Side-chain replacements in a nanobody against a Neptuniibacter STAS domain

A surface that mixes hydrocarbon with amides and charges poses a problem for a binder, which must cover the nonpolar patches while compensating polar groups for the water they lose. The largely helical site on this STAS domain-containing protein, from an unclassified Neptuniibacter, was such a surface. The binder was a 122-residue nanobody. All structures and binding outcomes here were predicted computationally, and none was measured.

Target sequence: MMDANSVLAMPEELSIANVTEWQQKLGNYLNSVDSVVLDGAQLSRVDTAALQLLTAFCLKAQNLQKSVEWKNPSDSLVKTACQLGLEKTLSLKND

Starting nanobody: QVQLQESGGGLVQAGGSLRLSCAASGNTFGIVITGWYRQAPGKEREFVASITSGGSTNYADSVKGRFTISRDNAKNTVYLQMNSLKPEDTAVYYCAVWKLISEDGLSIPLYWGQGTQVTVSS

Residues were numbered sequentially along each chain, without an antibody numbering scheme. Initially, the binder's CDR3 lay against target Gln23 and the helix spanning Gln52 to Lys60, while its framework Tyr37 and Phe47 rested on target Leu84. Each variant was built from, and compared with, the best design so far, termed the incumbent.

If T52K and N58D in CDR2 and W98F in CDR3 were made together, binding would probably be severely compromised. No reliable complex emerged. Binder Asn58 had hydrogen-bonded to the backbone of target Gly85, and Trp98 had packed against target Gln52 and Leu86, whereas Thr52 had made no steady contact. The failure could not be assigned to one replacement.

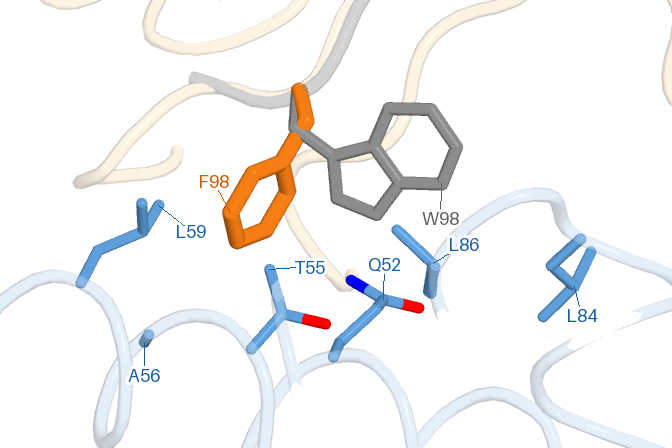
W98F overlaid on the earlier pose near target Gln52, Leu84 and Leu86, with the old side chain gray, the new one orange and target residues blue. Throughout, dashed lines are the polar contacts of just the one model drawn; only those that persist from model to model count as bonds in the text.

For the CDR3 variant I108T, P109G and L110I, predicted affinity improved greatly. Binder Thr108 retained the backbone hydrogen bond to target Gln52 and the packing on Ala56, gave up Thr55, and added a hydrogen bond to the Gln52 backbone. Ile110 packed against Gln52, which leucine had only grazed, while position 109 remained peripheral. A closer fit around this glutamine may explain the gain. All three replacements were carried forward.

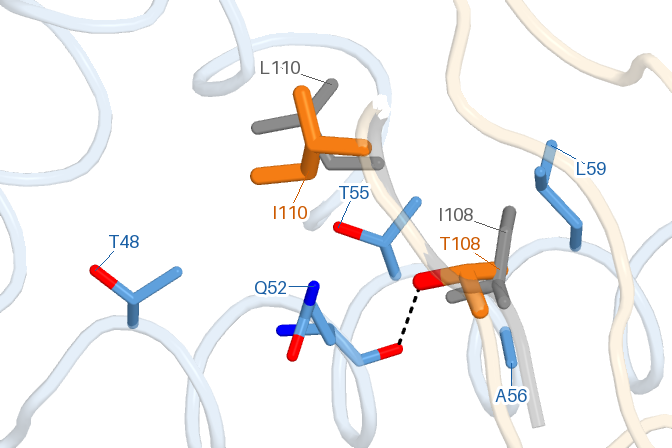
I108T and L110I beside target Gln52, Thr55 and Ala56.

Modelled binding after I33K in CDR1 and L106I in CDR3 deteriorated sharply, leaving no dependable pose. Binder Ile33 had packed on target Leu59 and Thr89, and Leu106 on Gln23, Phe57 and Lys60. Either a charge against nonpolar surface or branching closer to the backbone could have disrupted this fit.

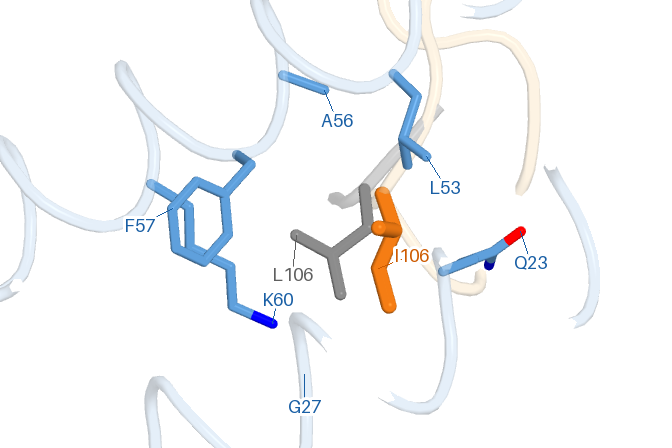
L106I near target Gln23, Phe57 and Lys60.

Expected binding after L106F, T108I and I110L was worse than that of the incumbent. Binder Phe106 kept leucine's partners and also reached target Gly27 and Leu53. However, the reversions at 108 and 110 removed the extra hydrogen bond and the packing that Ile110 had made with target Gln52, and binder Asn58 lost a hydrogen bond to target Glu87. The broader aromatic contact apparently did not compensate.

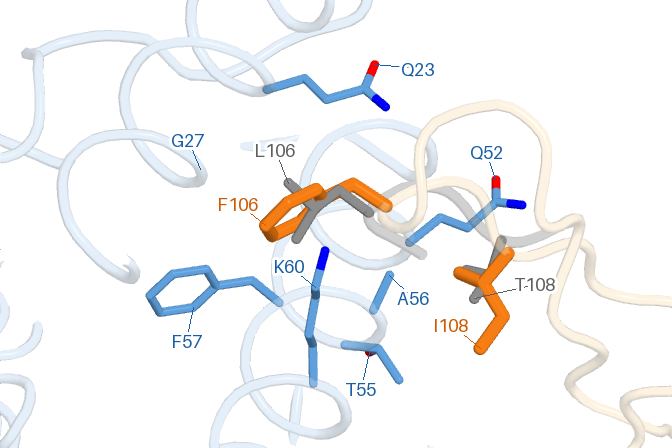
L106F and T108I among target Gln23, Gln52, Ala56 and Phe57.

With I33L, S102A and I110L, binding would probably be heavily compromised. Binder Leu33 no longer packed on target Leu59 and only brushed Leu86 and Thr89, suggesting that shape mattered here as well as hydrophobicity. Ala102 lost serine's faint contact with target Gln23, while Leu110 still packed on Gln52. Elsewhere, binder Ser107 gained a hydrogen bond to Gln23 and Asn58 lost its bond to Glu87.

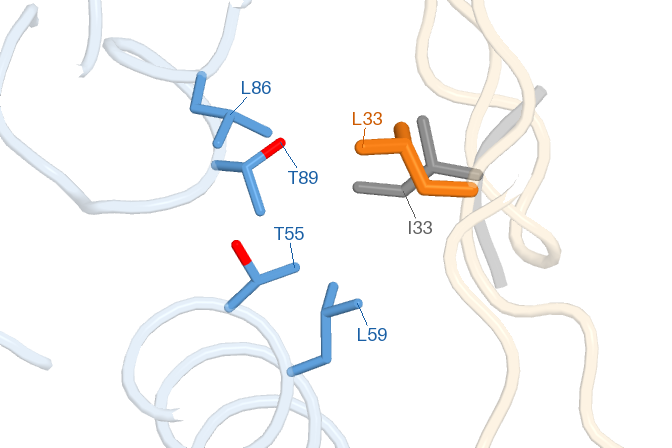
I33L near target Leu59, Leu86 and Thr89.

For the S50A, L106D and G109R variant, computed affinity declined steeply. Binder Asp106 formed a salt bridge with target Lys60 but abandoned Phe57, and Asp104 lost its hydrogen bond to target Gln23. An ion pair was probably a poor exchange for leucine's nonpolar packing, since carboxylates are costly to dehydrate. Positions 50 and 109 had little or no contact before or after.

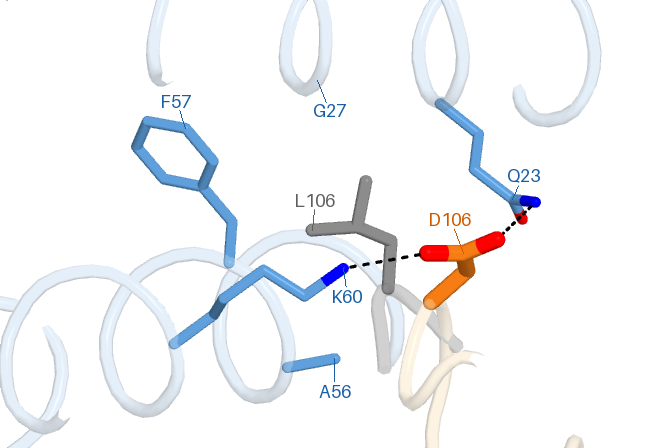
L106D beside target Gln23, Phe57 and Lys60.

Predicted binding after T57Y in CDR2 and T108L in CDR3 remained comparable, and the incumbent was retained. Binder Tyr57 lost threonine's backbone hydrogen bond to target Lys88. Leu108 kept its own backbone bond to target Gln52 and packed on Gln52, Thr55 and Ala56, perhaps offsetting the missing hydroxyl. Binder Ser107 gained a bond to target Gln23, while Ile33 stopped packing on Thr89. Threonine thus seemed dispensable at 108 in this setting.

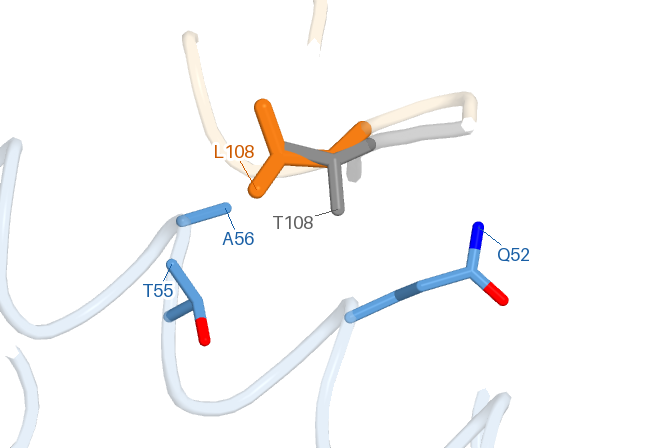
T108L against target Gln52, Thr55 and Ala56.

Binding after T52K, W98F and L100I was modelled as better than that of the incumbent. Binder Ile100 packed on target Ala56, which leucine had scarcely reached. Phe98 retained target Leu86 but not tryptophan's packing on Gln52, Thr55 and Leu84, and binder Lys52 only skimmed target Gln62 and Thr89. Binder Ile33 also drew away from Thr89, so the contacts did not readily explain the gain. All three were adopted, although two had appeared in the unsuccessful first variant.

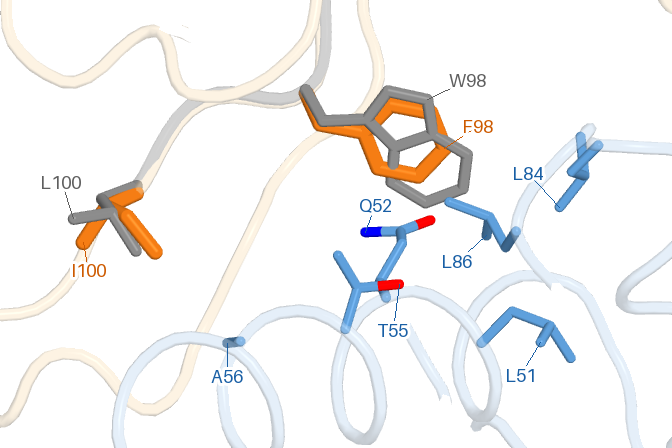
W98F and L100I near target Thr55, Ala56 and Leu86.

If G105A and S107A were introduced into CDR3, binding would probably be weakened. Binder Ala105 gained a backbone hydrogen bond to target Gln23, Leu106 added packing on Leu26, Leu53 and Ala56, and position 107 stayed marginal. Binder Asp104, however, lost its hydrogen bonds to target Gln23 and Lys60. Removing the flexible glycine may have reshaped the loop at the expense of that anchor.

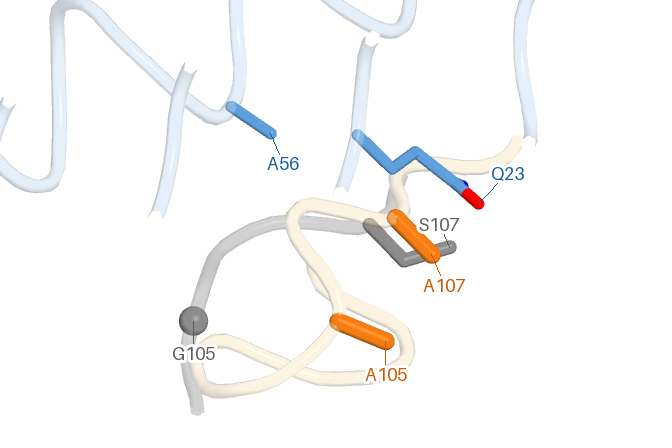
G105A and S107A near target Gln23 and Ala56, with the old binder overlaid on the new pose.

For the I33L, N58W and D104T variant, expected affinity fell markedly. Binder Trp58 exchanged a hydrogen bond to the target Gly85 backbone for packing on Lys88, Lys93 and Asp95, charged surroundings that probably offered a large ring little reward. Thr104 preserved aspartate's hydrogen bonds, and position 33 remained in light contact. Binder Ile100 lost its packing on target Ala56, while Glu44 and Lys52 gained bonds to target Gln83 and Gln62, respectively.

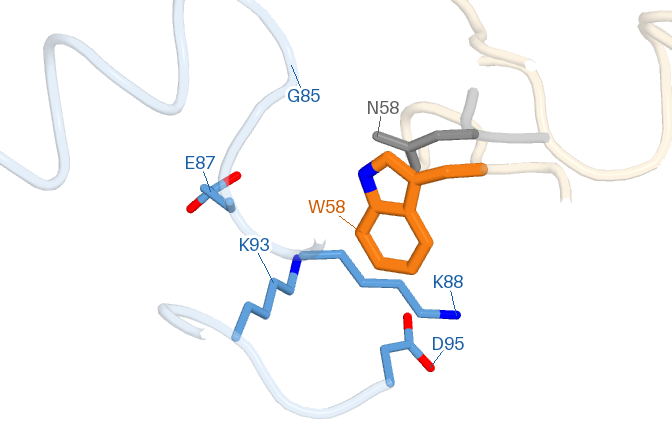
N58W near target Gly85, Lys88, Lys93 and Asp95.

Computed binding after F98N and L106W deteriorated drastically, and no credible pose remained. Asparagine put a small polar group where binder Phe98 had covered target Leu86, and tryptophan added bulk where Leu106 had met Gln23, Phe57 and Lys60. Either could have been responsible.

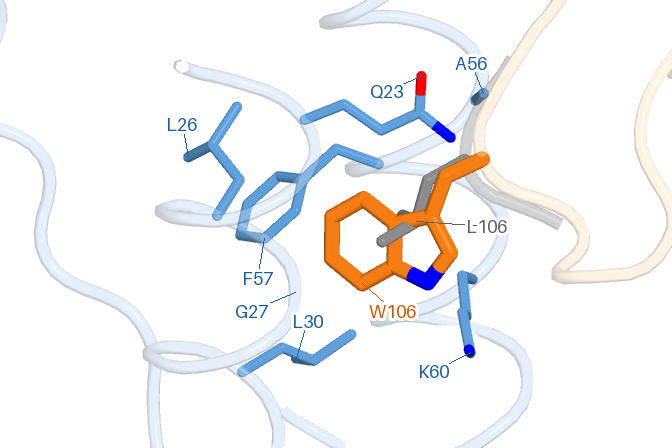
L106W overlaid on the earlier pose near target Gln23, Gly27, Phe57 and Lys60.

Predicted binding after F98R and G105P was far worse than that of the incumbent, again without a trustworthy complex. Arginine replaced the binder's ring on target Leu86 with a charged side chain. Proline restricted the backbone at binder Gly105, which had lightly touched target Ala56 and Lys60. Both were plausible liabilities.

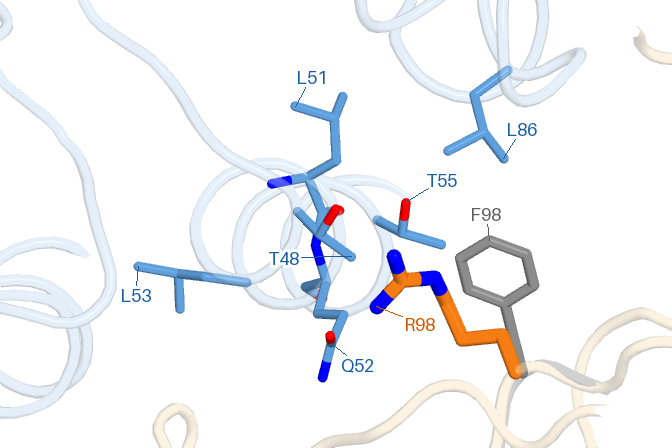
F98R overlaid on the earlier pose near target Gln52, Thr55 and Leu86.

With N58D and S107N, binding would probably be improved. Binder Asp58 traded the hydrogen bond to target Gly85 for packing and a salt bridge with Lys88, a reasonable match of opposite charges. Asn107 made only glancing contacts. Binder Ile33 regained packing on target Leu59 and Ser102 bonded to Gln23, although Ile100 loosened from Ala56. Both replacements were kept. The incumbent now held every replacement from the first variant, suggesting that their effect depended on the accompanying CDR3 sequence.

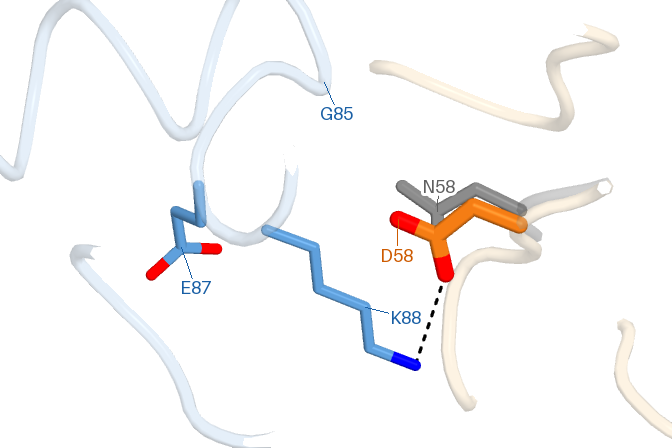
N58D beside target Gly85, Glu87 and Lys88.

For the I33R and S102P variant, modelled affinity dropped severely, and no pose could be assigned with confidence. Arginine introduced charge where binder Ile33 had packed on target Leu59. Proline removed the hydroxyl of Ser102, a residue that had hydrogen-bonded to target Gln23, and may also have strained the loop.

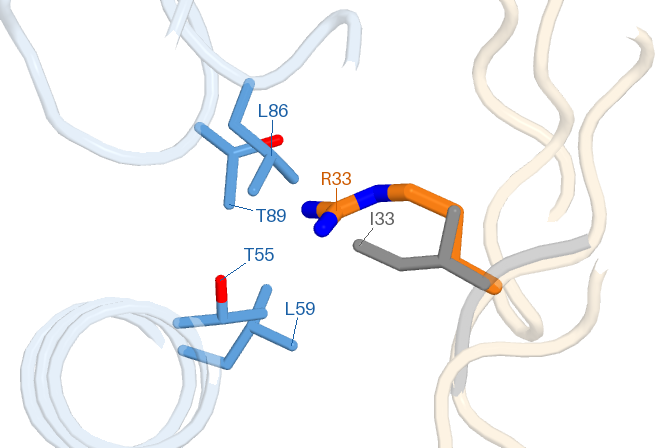
I33R overlaid on the earlier pose near target Leu59, Leu86 and Thr89.

Expected binding after T28I, K52T and I100L deteriorated. Binder Lys52 had by then come to pack on target Leu59 and Thr89, presumably through its long aliphatic stem, and threonine reached neither. Position 28 stayed outside the interface and position 100 at its margin. Binder Asp58 switched its salt bridge from target Lys88 to Lys93, and Ser102 lost its bond to Gln23. New contacts from binder Ile33 and Thr57 apparently did not compensate.

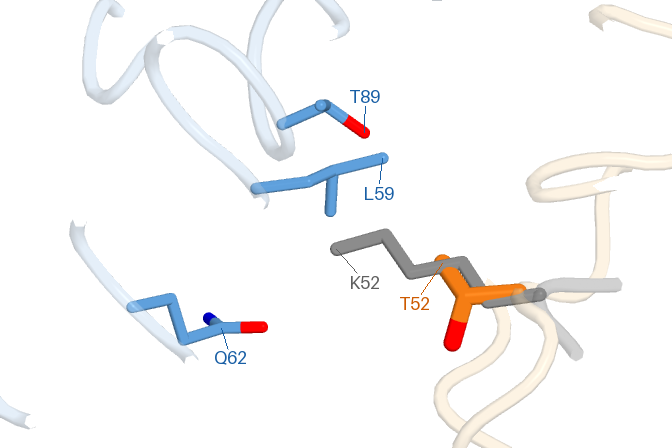
K52T near target Leu59, Gln62 and Thr89.

Computed binding after K52A, D58Y and T108L was worse than that of the incumbent. Binder Ala52 lost contact with the target. Tyr58 packed on target Gly85 and hydrogen-bonded to Glu87 and Lys93 but surrendered the Lys88 salt bridge, and Leu108 lost the extra bond to target Gln52. Contacts of binder Ile33 and Ser102 also lapsed, though Ile100 regained Ala56. Because T108L had been tolerated earlier, the CDR2 replacements were the likelier cause.

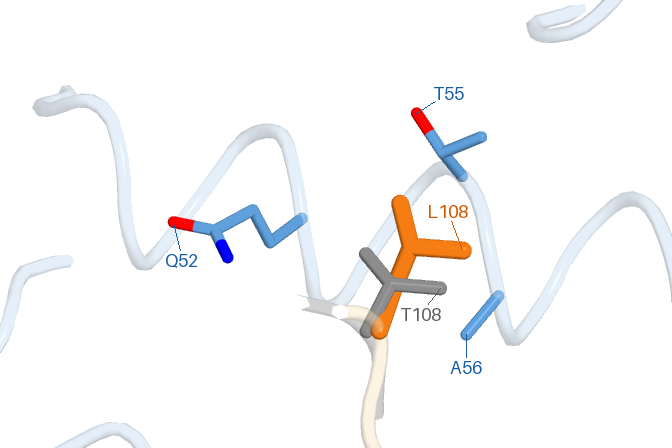
T108L alongside target Gln52, Thr55 and Ala56.

If D58E and L106W were made, binding would probably be greatly compromised. The longer binder Glu58 still packed on target Lys88 but lost the salt bridge and approached the like-charged Glu87. Trp106 extended to target Leu26, Gly27 and Leu53, yet binder Ser102 and Asp104 lost their bonds to Gln23, and Ile33 left Leu59. Charge repulsion and displacement of the loop may both have contributed.

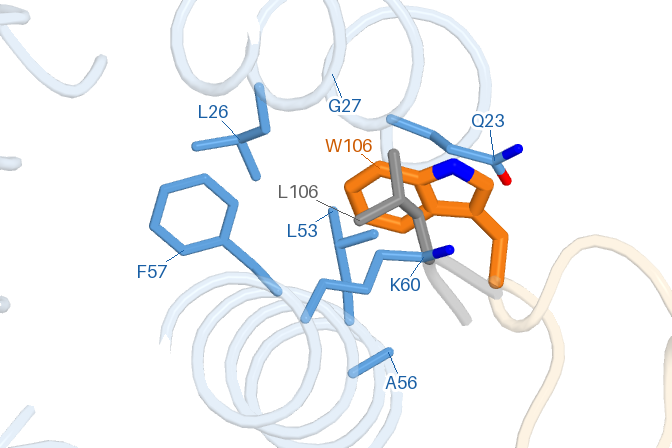
L106W among target Gln23, Leu26, Gly27, Leu53 and Phe57.

For the D58F and I100V variant, predicted affinity declined sharply, with no reliable complex. Phenylalanine could not reproduce binder Asp58's salt bridge to target Lys88. That seemed the more probable cause, since binder Ile100 had only grazed target Ala56.

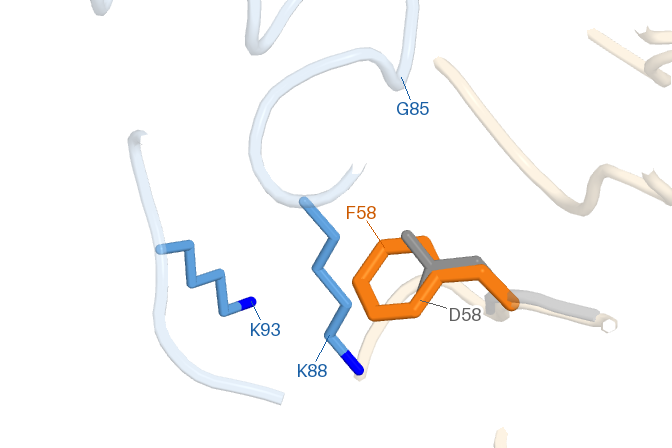
D58F overlaid on the earlier pose near target Gly85, Lys88 and Lys93.

Modelled binding after D104T, N107S and T108V deteriorated. Binder Thr104 kept the backbone bond to target Lys60 but, unlike in the earlier D104T variant, lost Gln23. Val108 resembled threonine in shape but lacked its hydroxyl and the extra bond to target Gln52, while Ser107 remained peripheral. Binder Ser102 and Ile33 also lost contacts, and Lys64 neared the like-charged target Lys93. A weakened polar network in CDR3 offered a plausible explanation.

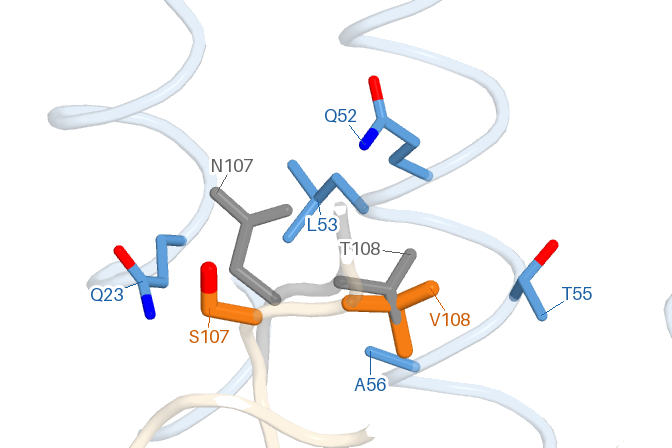
T108V and N107S near target Gln23, Gln52 and Ala56.

The best design overall carried T52K, N58D, W98F, L100I, S107N, I108T, P109G and L110I. It had a confidently modelled interface and was predicted to bind far better than the starting nanobody.

Final nanobody: QVQLQESGGGLVQAGGSLRLSCAASGNTFGIVITGWYRQAPGKEREFVASIKSGGSTDYADSVKGRFTISRDNAKNTVYLQMNSLKPEDTAVYYCAVFKIISEDGLNTGIYWGQGTQVTVSS

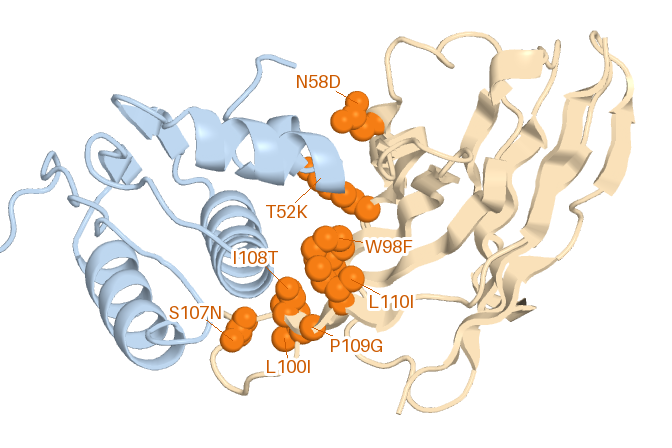
The final complex, with the target pale blue, the binder pale orange and side chains differing from the start as orange spheres.

No replacement was tested alone, so individual preferences remained inferences. In CDR3, the predictions favored an aromatic residue at 98 over target Leu86 and leucine at 106 against Phe57. They also favored hydrogen bonding from Ser102 and Asp104 to target Gln23, with flexible Gly105 alongside. Binder Thr108 and Ile110 suited target Gln52, although leucine at 108 was tolerated once. Outside CDR3, they favored Ile33 and the long side chain of Lys52 against target Leu59, and the short carboxylate of Asp58 beside Lys88. Framework Tyr37 and Phe47 covered target Leu84 but were never varied.

The predictions disfavored variants with charge at binder positions 33, 98 or 106, larger rings at 106, aromatic residues or glutamate at 58, and proline at 102 or 105. Added packing was generally unrewarded when neighboring hydrogen bonds were lost.